The starting design is a nanobody modelled against a largely helical face of isoprenyl transferase from Wolinella succinogenes.

Target sequence: MRELNELKHLAIIMDGNGRWAQERGKQRVRGHEKGAETIREITMFCSKSDISFLTLYAFSTENWKRPKTEVDFLMRLLSDYLKKEAEVYLKNNIRFKAIGDLSRFSSRLLDEIETLTQKSASCSGLTQVLALNYGSKDEIIRATQKMIEAGVEVSEENLSRFLDTAFAPDVDMLVRTGGDYRLSNYLLWQSSYAELFFTPTLWPDFTAGELAIQIEEFKRRKRRFGGI

Starting nanobody: QWQLVESGGGLVQAGGSLRLSCTASGFTLSNFVSAWYRQTAGNEREWVAFIVNEDSILYAKSVKGRFTISRDNAKNTVYLQMNSLKPEDTAVYYCATWKLKGGGVLRLYYWGQGTPVTVSS

This is the structural model for those sequences.
């Protein structure tokens, strides 16, 4: 009973952690902690659904500009997340992948990323993709260089094969929390036909219930535009 | 006072059927998103089905084709019809509802007490 408008690849821009904390009189880092809990809820929702790929904008190239103490906290939070969540991924048959320019991270963090990637490689359920030190323009430049070095014909198909996301289909649905209406250099190539959803909900407040409503609207849009 | 009360759980043999009910008092379910969750021993609660309205229903892939969520607005009750039950469906089943917060945000909020379902082989 598969529908023509099947949702295979969901991408999310997780905005609003800092504002969530500020609204509550807390330091921004407390919003990042709460946002990590939201990642777990949404990942589990997707893993039990028919969605095949969940890509999360976890750390952009612009995030290095934040105060050093916040950047250091985010690196520690990522490390803790990778270690803590490994058993959850395996138990729930979730494959982990990272995309972006990972060369800026410490060797210890790179080892943790690789360990989770290898441990989860045989999982056949949801693939959760974390975009880390990611920017779409940088990705396109890197893919173009690889295509030139490989000597292949320039085409949409060949460029897509050299993107960080070559293992996944293009994005079907992109959600941004936090009230802004822009893509912020996220998956520009892969989202060219994506249905875009923007919500004022701050990421720590986002829920499986709200996502379920957005998925139903996605299906309604695809029925309307995908056929008679 | 606002409440959800689940009923209909019990012991059933594999291949059998059960119908769970969740009746709201103090508020009108048709104004809310309703869901069934379940929890097995040693695990976090997992979603089973959502009903946003009659035309907007989602199922977890493990129950799709076997379970049906529905709502009877006259009885202020949401149902989960569970067919072709398997031992792995053994869990405590919880009803939950979400109320829209301004701007389309879903918050919360009412959980039932849970109704146990045991599926024997």

With each chain numbered sequentially, the binder's framework residue Trp47 rests on target Phe45, Lys48 and Ser49, flanked by salt bridges. CDR2 lies along the target helix carrying Ala212 and Ile213, and CDR3 reaches toward target Thr201 and Asp205. All structures and outcomes here are computed, so experiments might show something different.

Binder Arg107, in CDR3, hydrogen-bonds to the backbone of target Asp205. Does R107Q weaken the interaction? Yes, it is predicted to, and the start remains the running best. The design cannot be placed reliably, so the cause is unclear.

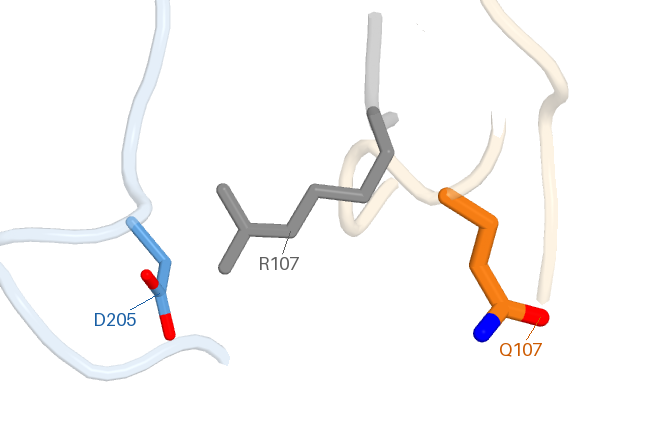
R107Q beside target Asp205, with the old side chain gray, the new one orange and the target blue. Dashes in these pictures mark polar contacts in a single prediction; the text follows the consensus of the predictions, so the two can differ.

Binder Val33, in CDR1, rests against target Ile213. Would V33F make the binder better? Probably not; it looks worse. Its pose is uncertain, though a rigid aromatic ring may be too bulky here.

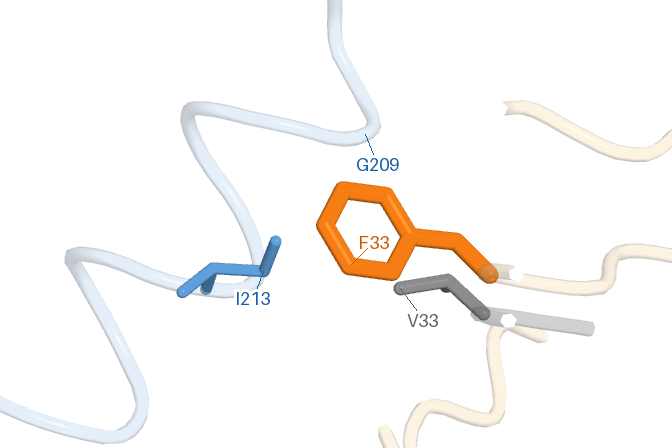
V33F with target Gly209 and Ile213.

Binder Leu58, in CDR2, lies on target Ala212, Ile215 and Glu216. Is L58R likely to make the binder stickier? No, it is predicted to be less sticky. No dependable pose emerges, but a charge plausibly suits this partly nonpolar patch poorly.

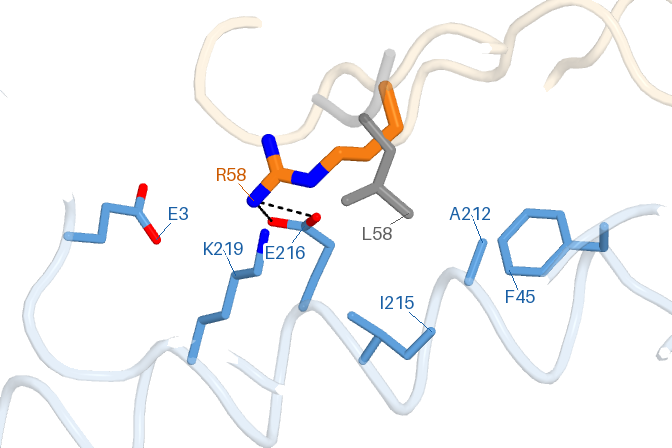
L58R with target residues including Ala212, Ile215 and Glu216.

Binder Val52 and Leu100 both lean on target Ile213, while binder Leu106 grazes target Thr207 and Glu210. Do V52T, L100R and L106V together weaken the interaction? No, the predicted interaction tightens, and this becomes the running best. Thr52 has no lasting contact and Arg100 only brushes target Ile213, but Val106 settles against target Glu210. That closer fit may help, although no single mutation can be credited.

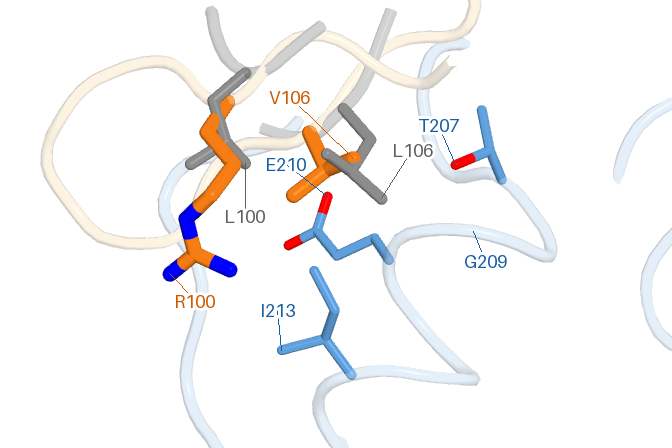
L106V and L100R with target Thr207, Gly209, Glu210 and Ile213.

In CDR3, Gly103 skims target Pro200, Val105 sits on target Pro200 and Thr201, and Arg107 now forms a salt bridge with target Asp205 near target Arg24. Would G103W, V105H and R107H improve the binder? Probably not; it looks far worse. With the pose unresolved, added bulk and a lost salt bridge are only candidate explanations.

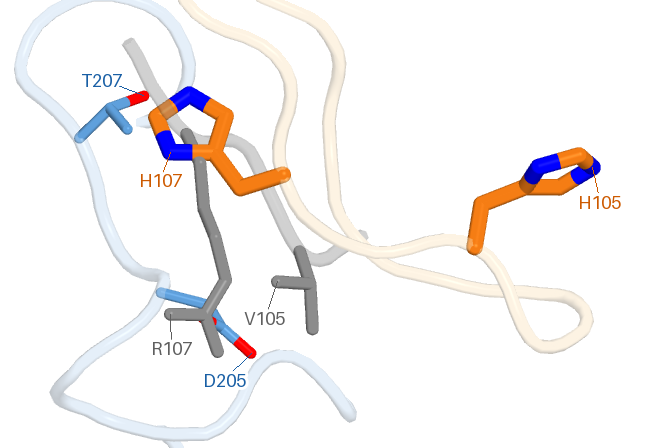
R107H and V105H with target Asp205 and Thr207, the old binder laid onto the new pose.

Is V105R alone, replacing the valine on target Pro200 and Thr201, likely to make the binder stickier? No, it is expected to be far less sticky. The placement is unreliable, but a long, charged side chain may be hard to accommodate against this loop.

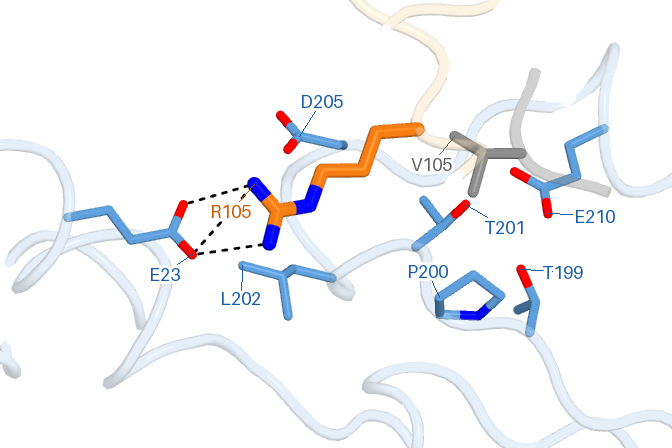
V105R with target residues including Pro200, Thr201 and Glu210.

Binder Glu54, in CDR2, pairs with target Arg220, while binder Val105 and Arg107 meet target Thr201 and Asp205, respectively. Do E54I, V105R and R107Y weaken the interaction? Yes, the predicted loss is large, and no clear pose remains. V105R was already damaging alone, so the cost of removing the salt bridges cannot be separated out.

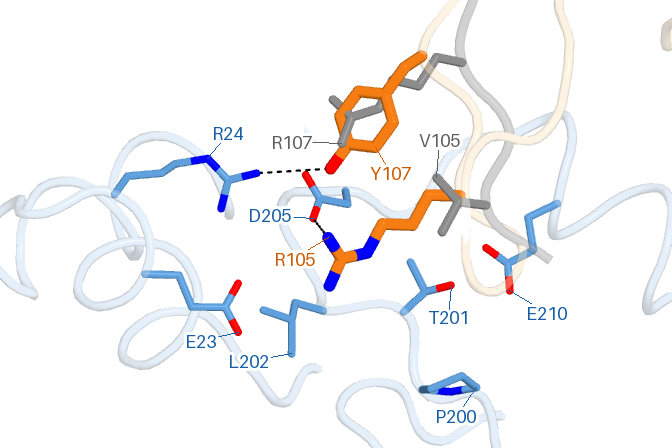
V105R and R107Y near target Pro200, Thr201 and Asp205, the old binder laid onto the new pose.

Binder Phe50, in CDR2, covers target Phe45, Ala208, Gly209 and Ala212. Would F50Q make a better binder? Probably not; it looks much worse. The new geometry is uncertain, but a polar amide is presumably a poor substitute for a ring on this hydrophobic surface.

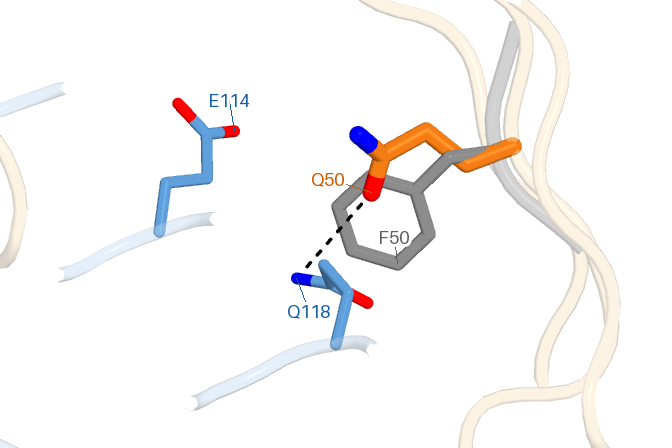
F50Q with target Glu114 and Gln118, the old binder laid onto the new pose.

Binder Ser56 touches target Glu216, binder Trp98 lies on target Thr207 and Gly209, and binder Gly102 has no consistent partner. Are S56G, W98Y and G102D likely to make the binder stickier? Yes, far stickier by prediction, and all three join the running best. Tyr98 keeps the tryptophan's partners, Gly56 only grazes target Glu216, and Asp102 stays free. Elsewhere, binder Gly42 and Val106 gain backbone hydrogen bonds to target Lys91 and Thr207, respectively, and binder Thr52 meets target Ile213. The binder may be seated better overall, though which mutation does this is unknown.

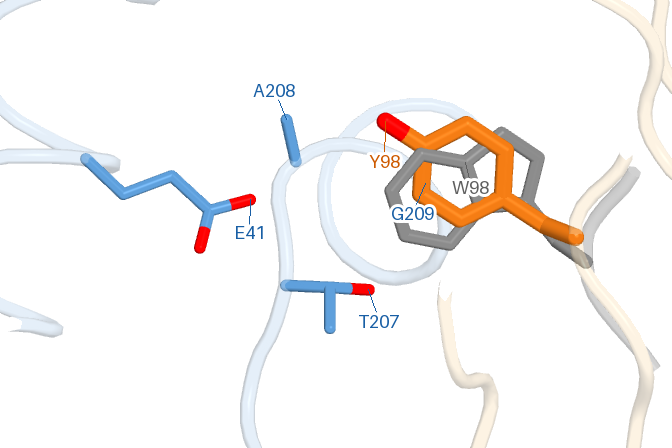
W98Y with target Glu41, Thr207, Ala208 and Gly209.

Binder Thr52 rests on target Ile213, binder Gly103 skims target Pro200, and binder Arg107 pairs with target Asp205. Do T52I, G103N and R107P weaken the interaction? No, the modelled interaction is essentially unaffected, and the running best stands. Ile52 spreads over target Ala212, Ile213 and Glu216, Asn103 finds no stable partner, and the salt bridges to target Asp205 and Arg220 disappear. Gains and losses may cancel.

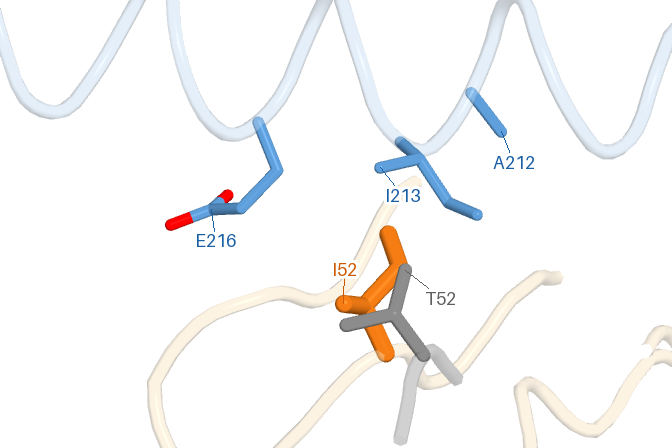
T52I with target Ala212, Ile213 and Glu216.

In CDR2, Phe50 covers the patch around target Phe45, Thr52 meets target Ile213, and Ile57 brushes target Glu216 and Lys219. Would F50Q, T52M and I57F improve the binder? Probably not; it looks far worse and has no trustworthy pose. F50Q could account for this, given its effect alone.

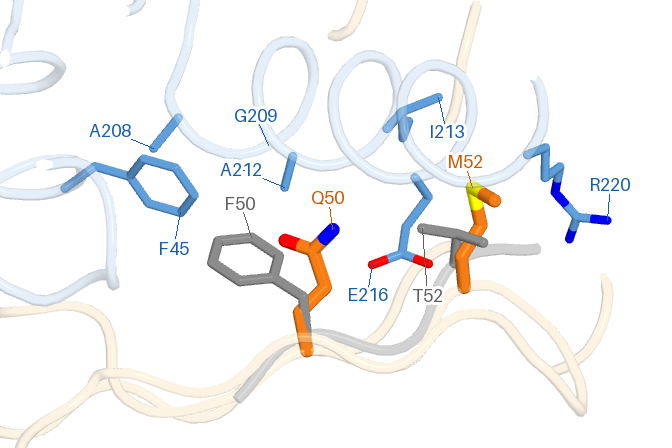
F50Q and T52M with target residues including Phe45, Ala212 and Ile213.

Binder Arg107 still pairs with target Asp205, close to the positive charge of target Arg24. Is R107Q likely to make this binder stickier? Yes, it is predicted to, giving a new running best. Gln107 only lightly touches target Asp205 and Thr207, so relief of charge repulsion may outweigh the lost salt bridge. The same mutation hurt the starting design, where that repulsion was not seen, which suggests that its value depends on how the loop sits.

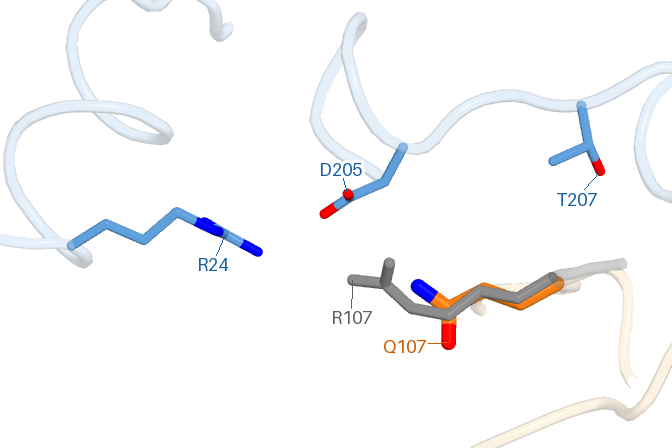
R107Q with target Arg24, Asp205 and Thr207.

Binder Phe50 lies on target Phe45, Ala208 and Ala212, binder Gly103 grazes target Pro200, and binder Val105 touches target Thr201. Do F50Y, G103I and V105Y weaken the interaction? No, it is computed to be about the same, and they are not kept. Tyr50 still covers target Phe45 and Ala212, Ile103 meets target Pro200, and Tyr105 hydrogen-bonds with target Pro200, Thr201 and Glu210. These contacts do not explain the lack of gain.

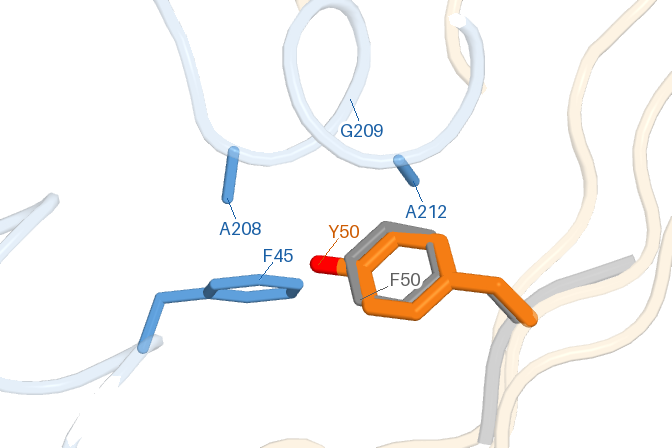
F50Y with target Phe45, Ala208, Gly209 and Ala212.

Would V105S, replacing the valine against target Thr201, make the binder better? Probably, yes, and it becomes the running best. Ser105 keeps that contact, and its neighbour Val106 gains a backbone hydrogen bond to target Glu210. Serine may let the loop settle more favorably.

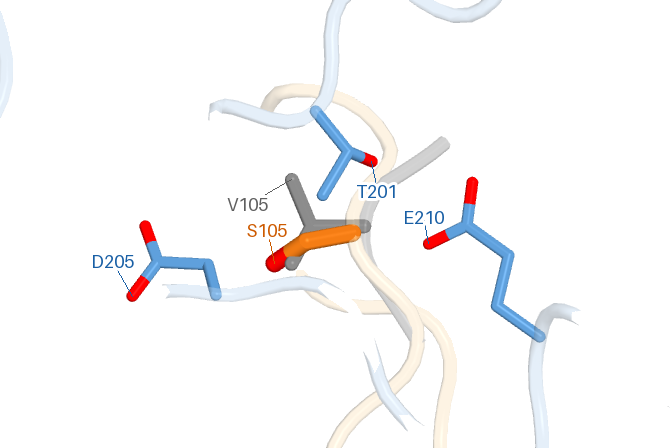
V105S with target Thr201, Asp205 and Glu210.

Binder Leu29, in CDR1, makes no lasting contact with the target. Is L29I likely to make the binder stickier? No, predicted binding is about the same, and leucine stays. Ile29 is equally uninvolved, and a new salt bridge from binder Lys64 to target Glu3 brings no evident benefit.

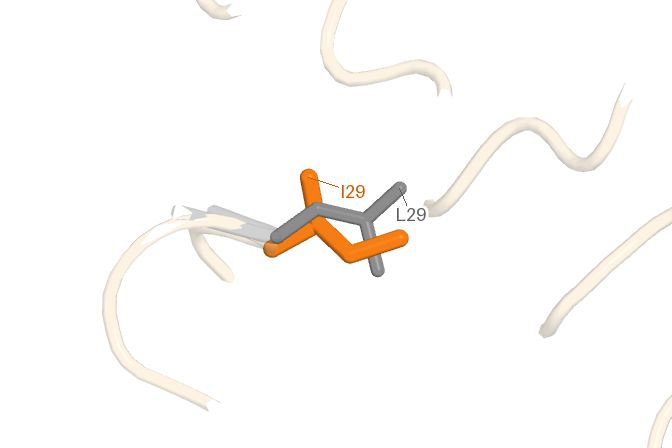
L29I, with no target residue close enough to draw.

Binder Val33 rests on target Ile213, binder Gly104 skims target Thr201 and Glu210, and binder Gln107 now hydrogen-bonds to the backbone of target Asp205. Do V33M, G104H and Q107T weaken the interaction? Yes, by prediction they do. Met33 adds contact with target Gly209 and His104 bonds to target Thr201, but Thr107 loses the bond to target Asp205. Binder Glu46, Phe50 and Thr52 also lose packing, so the larger side chains may be displacing the binder.

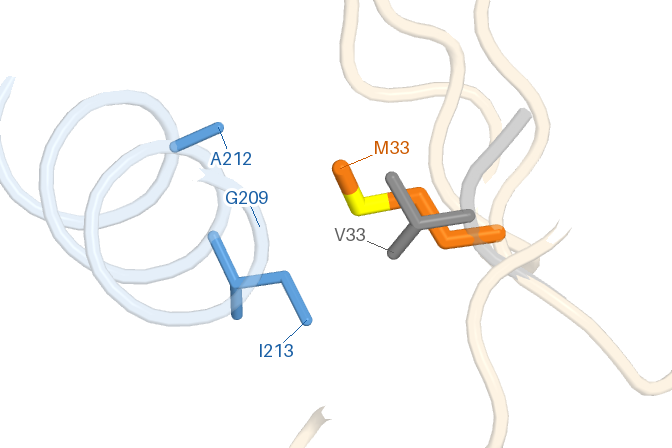
V33M with target Gly209, Ala212 and Ile213.

Binder Thr52 meets target Ile213, binder Ile57 brushes target Glu216 and Lys219, and binder Ser105 sits on target Thr201. Would T52I, I57T and S105G improve the binder? Probably not; it looks unchanged, and the running best stands. Ile52 packs more broadly, and Thr57 and Gly105 make backbone hydrogen bonds to target Lys219 and Thr201, respectively. Lost bonds from binder Lys61 to target Ser47 and from binder Val106 to target Glu210 may offset this.

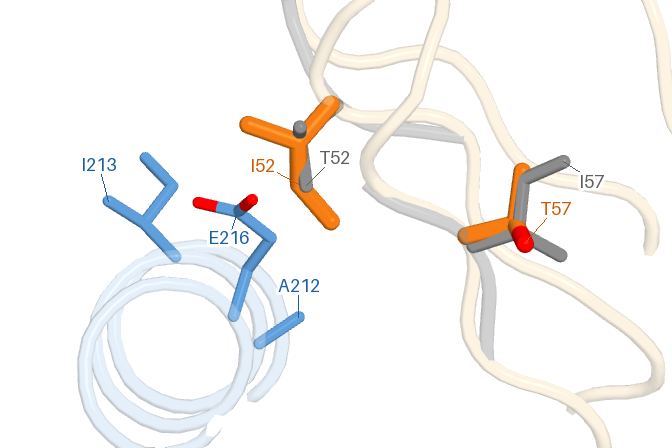
T52I and I57T with target Ala212, Ile213 and Glu216.

The best design overall carries V52T, S56G, W98Y, L100R, G102D, V105S, L106V and R107Q. It is predicted to be far better than the start, with a confidently modelled interface.

Final nanobody: QWQLVESGGGLVQAGGSLRLSCTASGFTLSNFVSAWYRQTAGNEREWVAFITNEDGILYAKSVKGRFTISRDNAKNTVYLQMNSLKPEDTAVYYCATYKRKDGGSVQLYYWGQGTPVTVSS

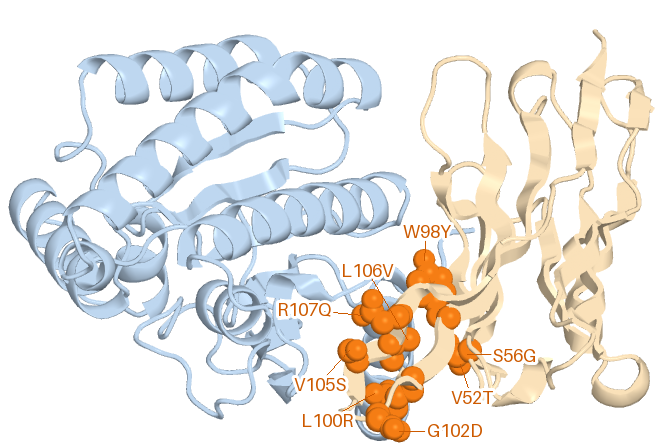
The final complex, with the target pale blue, the binder pale orange and the mutated side chains as orange spheres.

The predictions favor a binder with an aromatic ring at position 50 over target Phe45 and Ala212, leucine at 58 against target Ala212 and Ile215, and a compact valine at 33 on target Ile213. Around these sit binder Trp47 and salt bridges from binder Glu44, Glu46, Glu54 and Lys64 to target Arg40, Lys48, Arg220 and Asp50, respectively, none tested individually.

In CDR3, they favor serine at 105 and, once the loop lies near target Arg24, neutral glutamine at 107. Binder Tyr98 and Val106, each introduced alongside other mutations, hold the target surface around Thr207 and Gly209. The binder substitutions to avoid are glutamine at 50, arginine at 58 or 105, and phenylalanine at 33. Extra contacts alone are a poor guide, since several designs gain them without any improvement in predicted binding.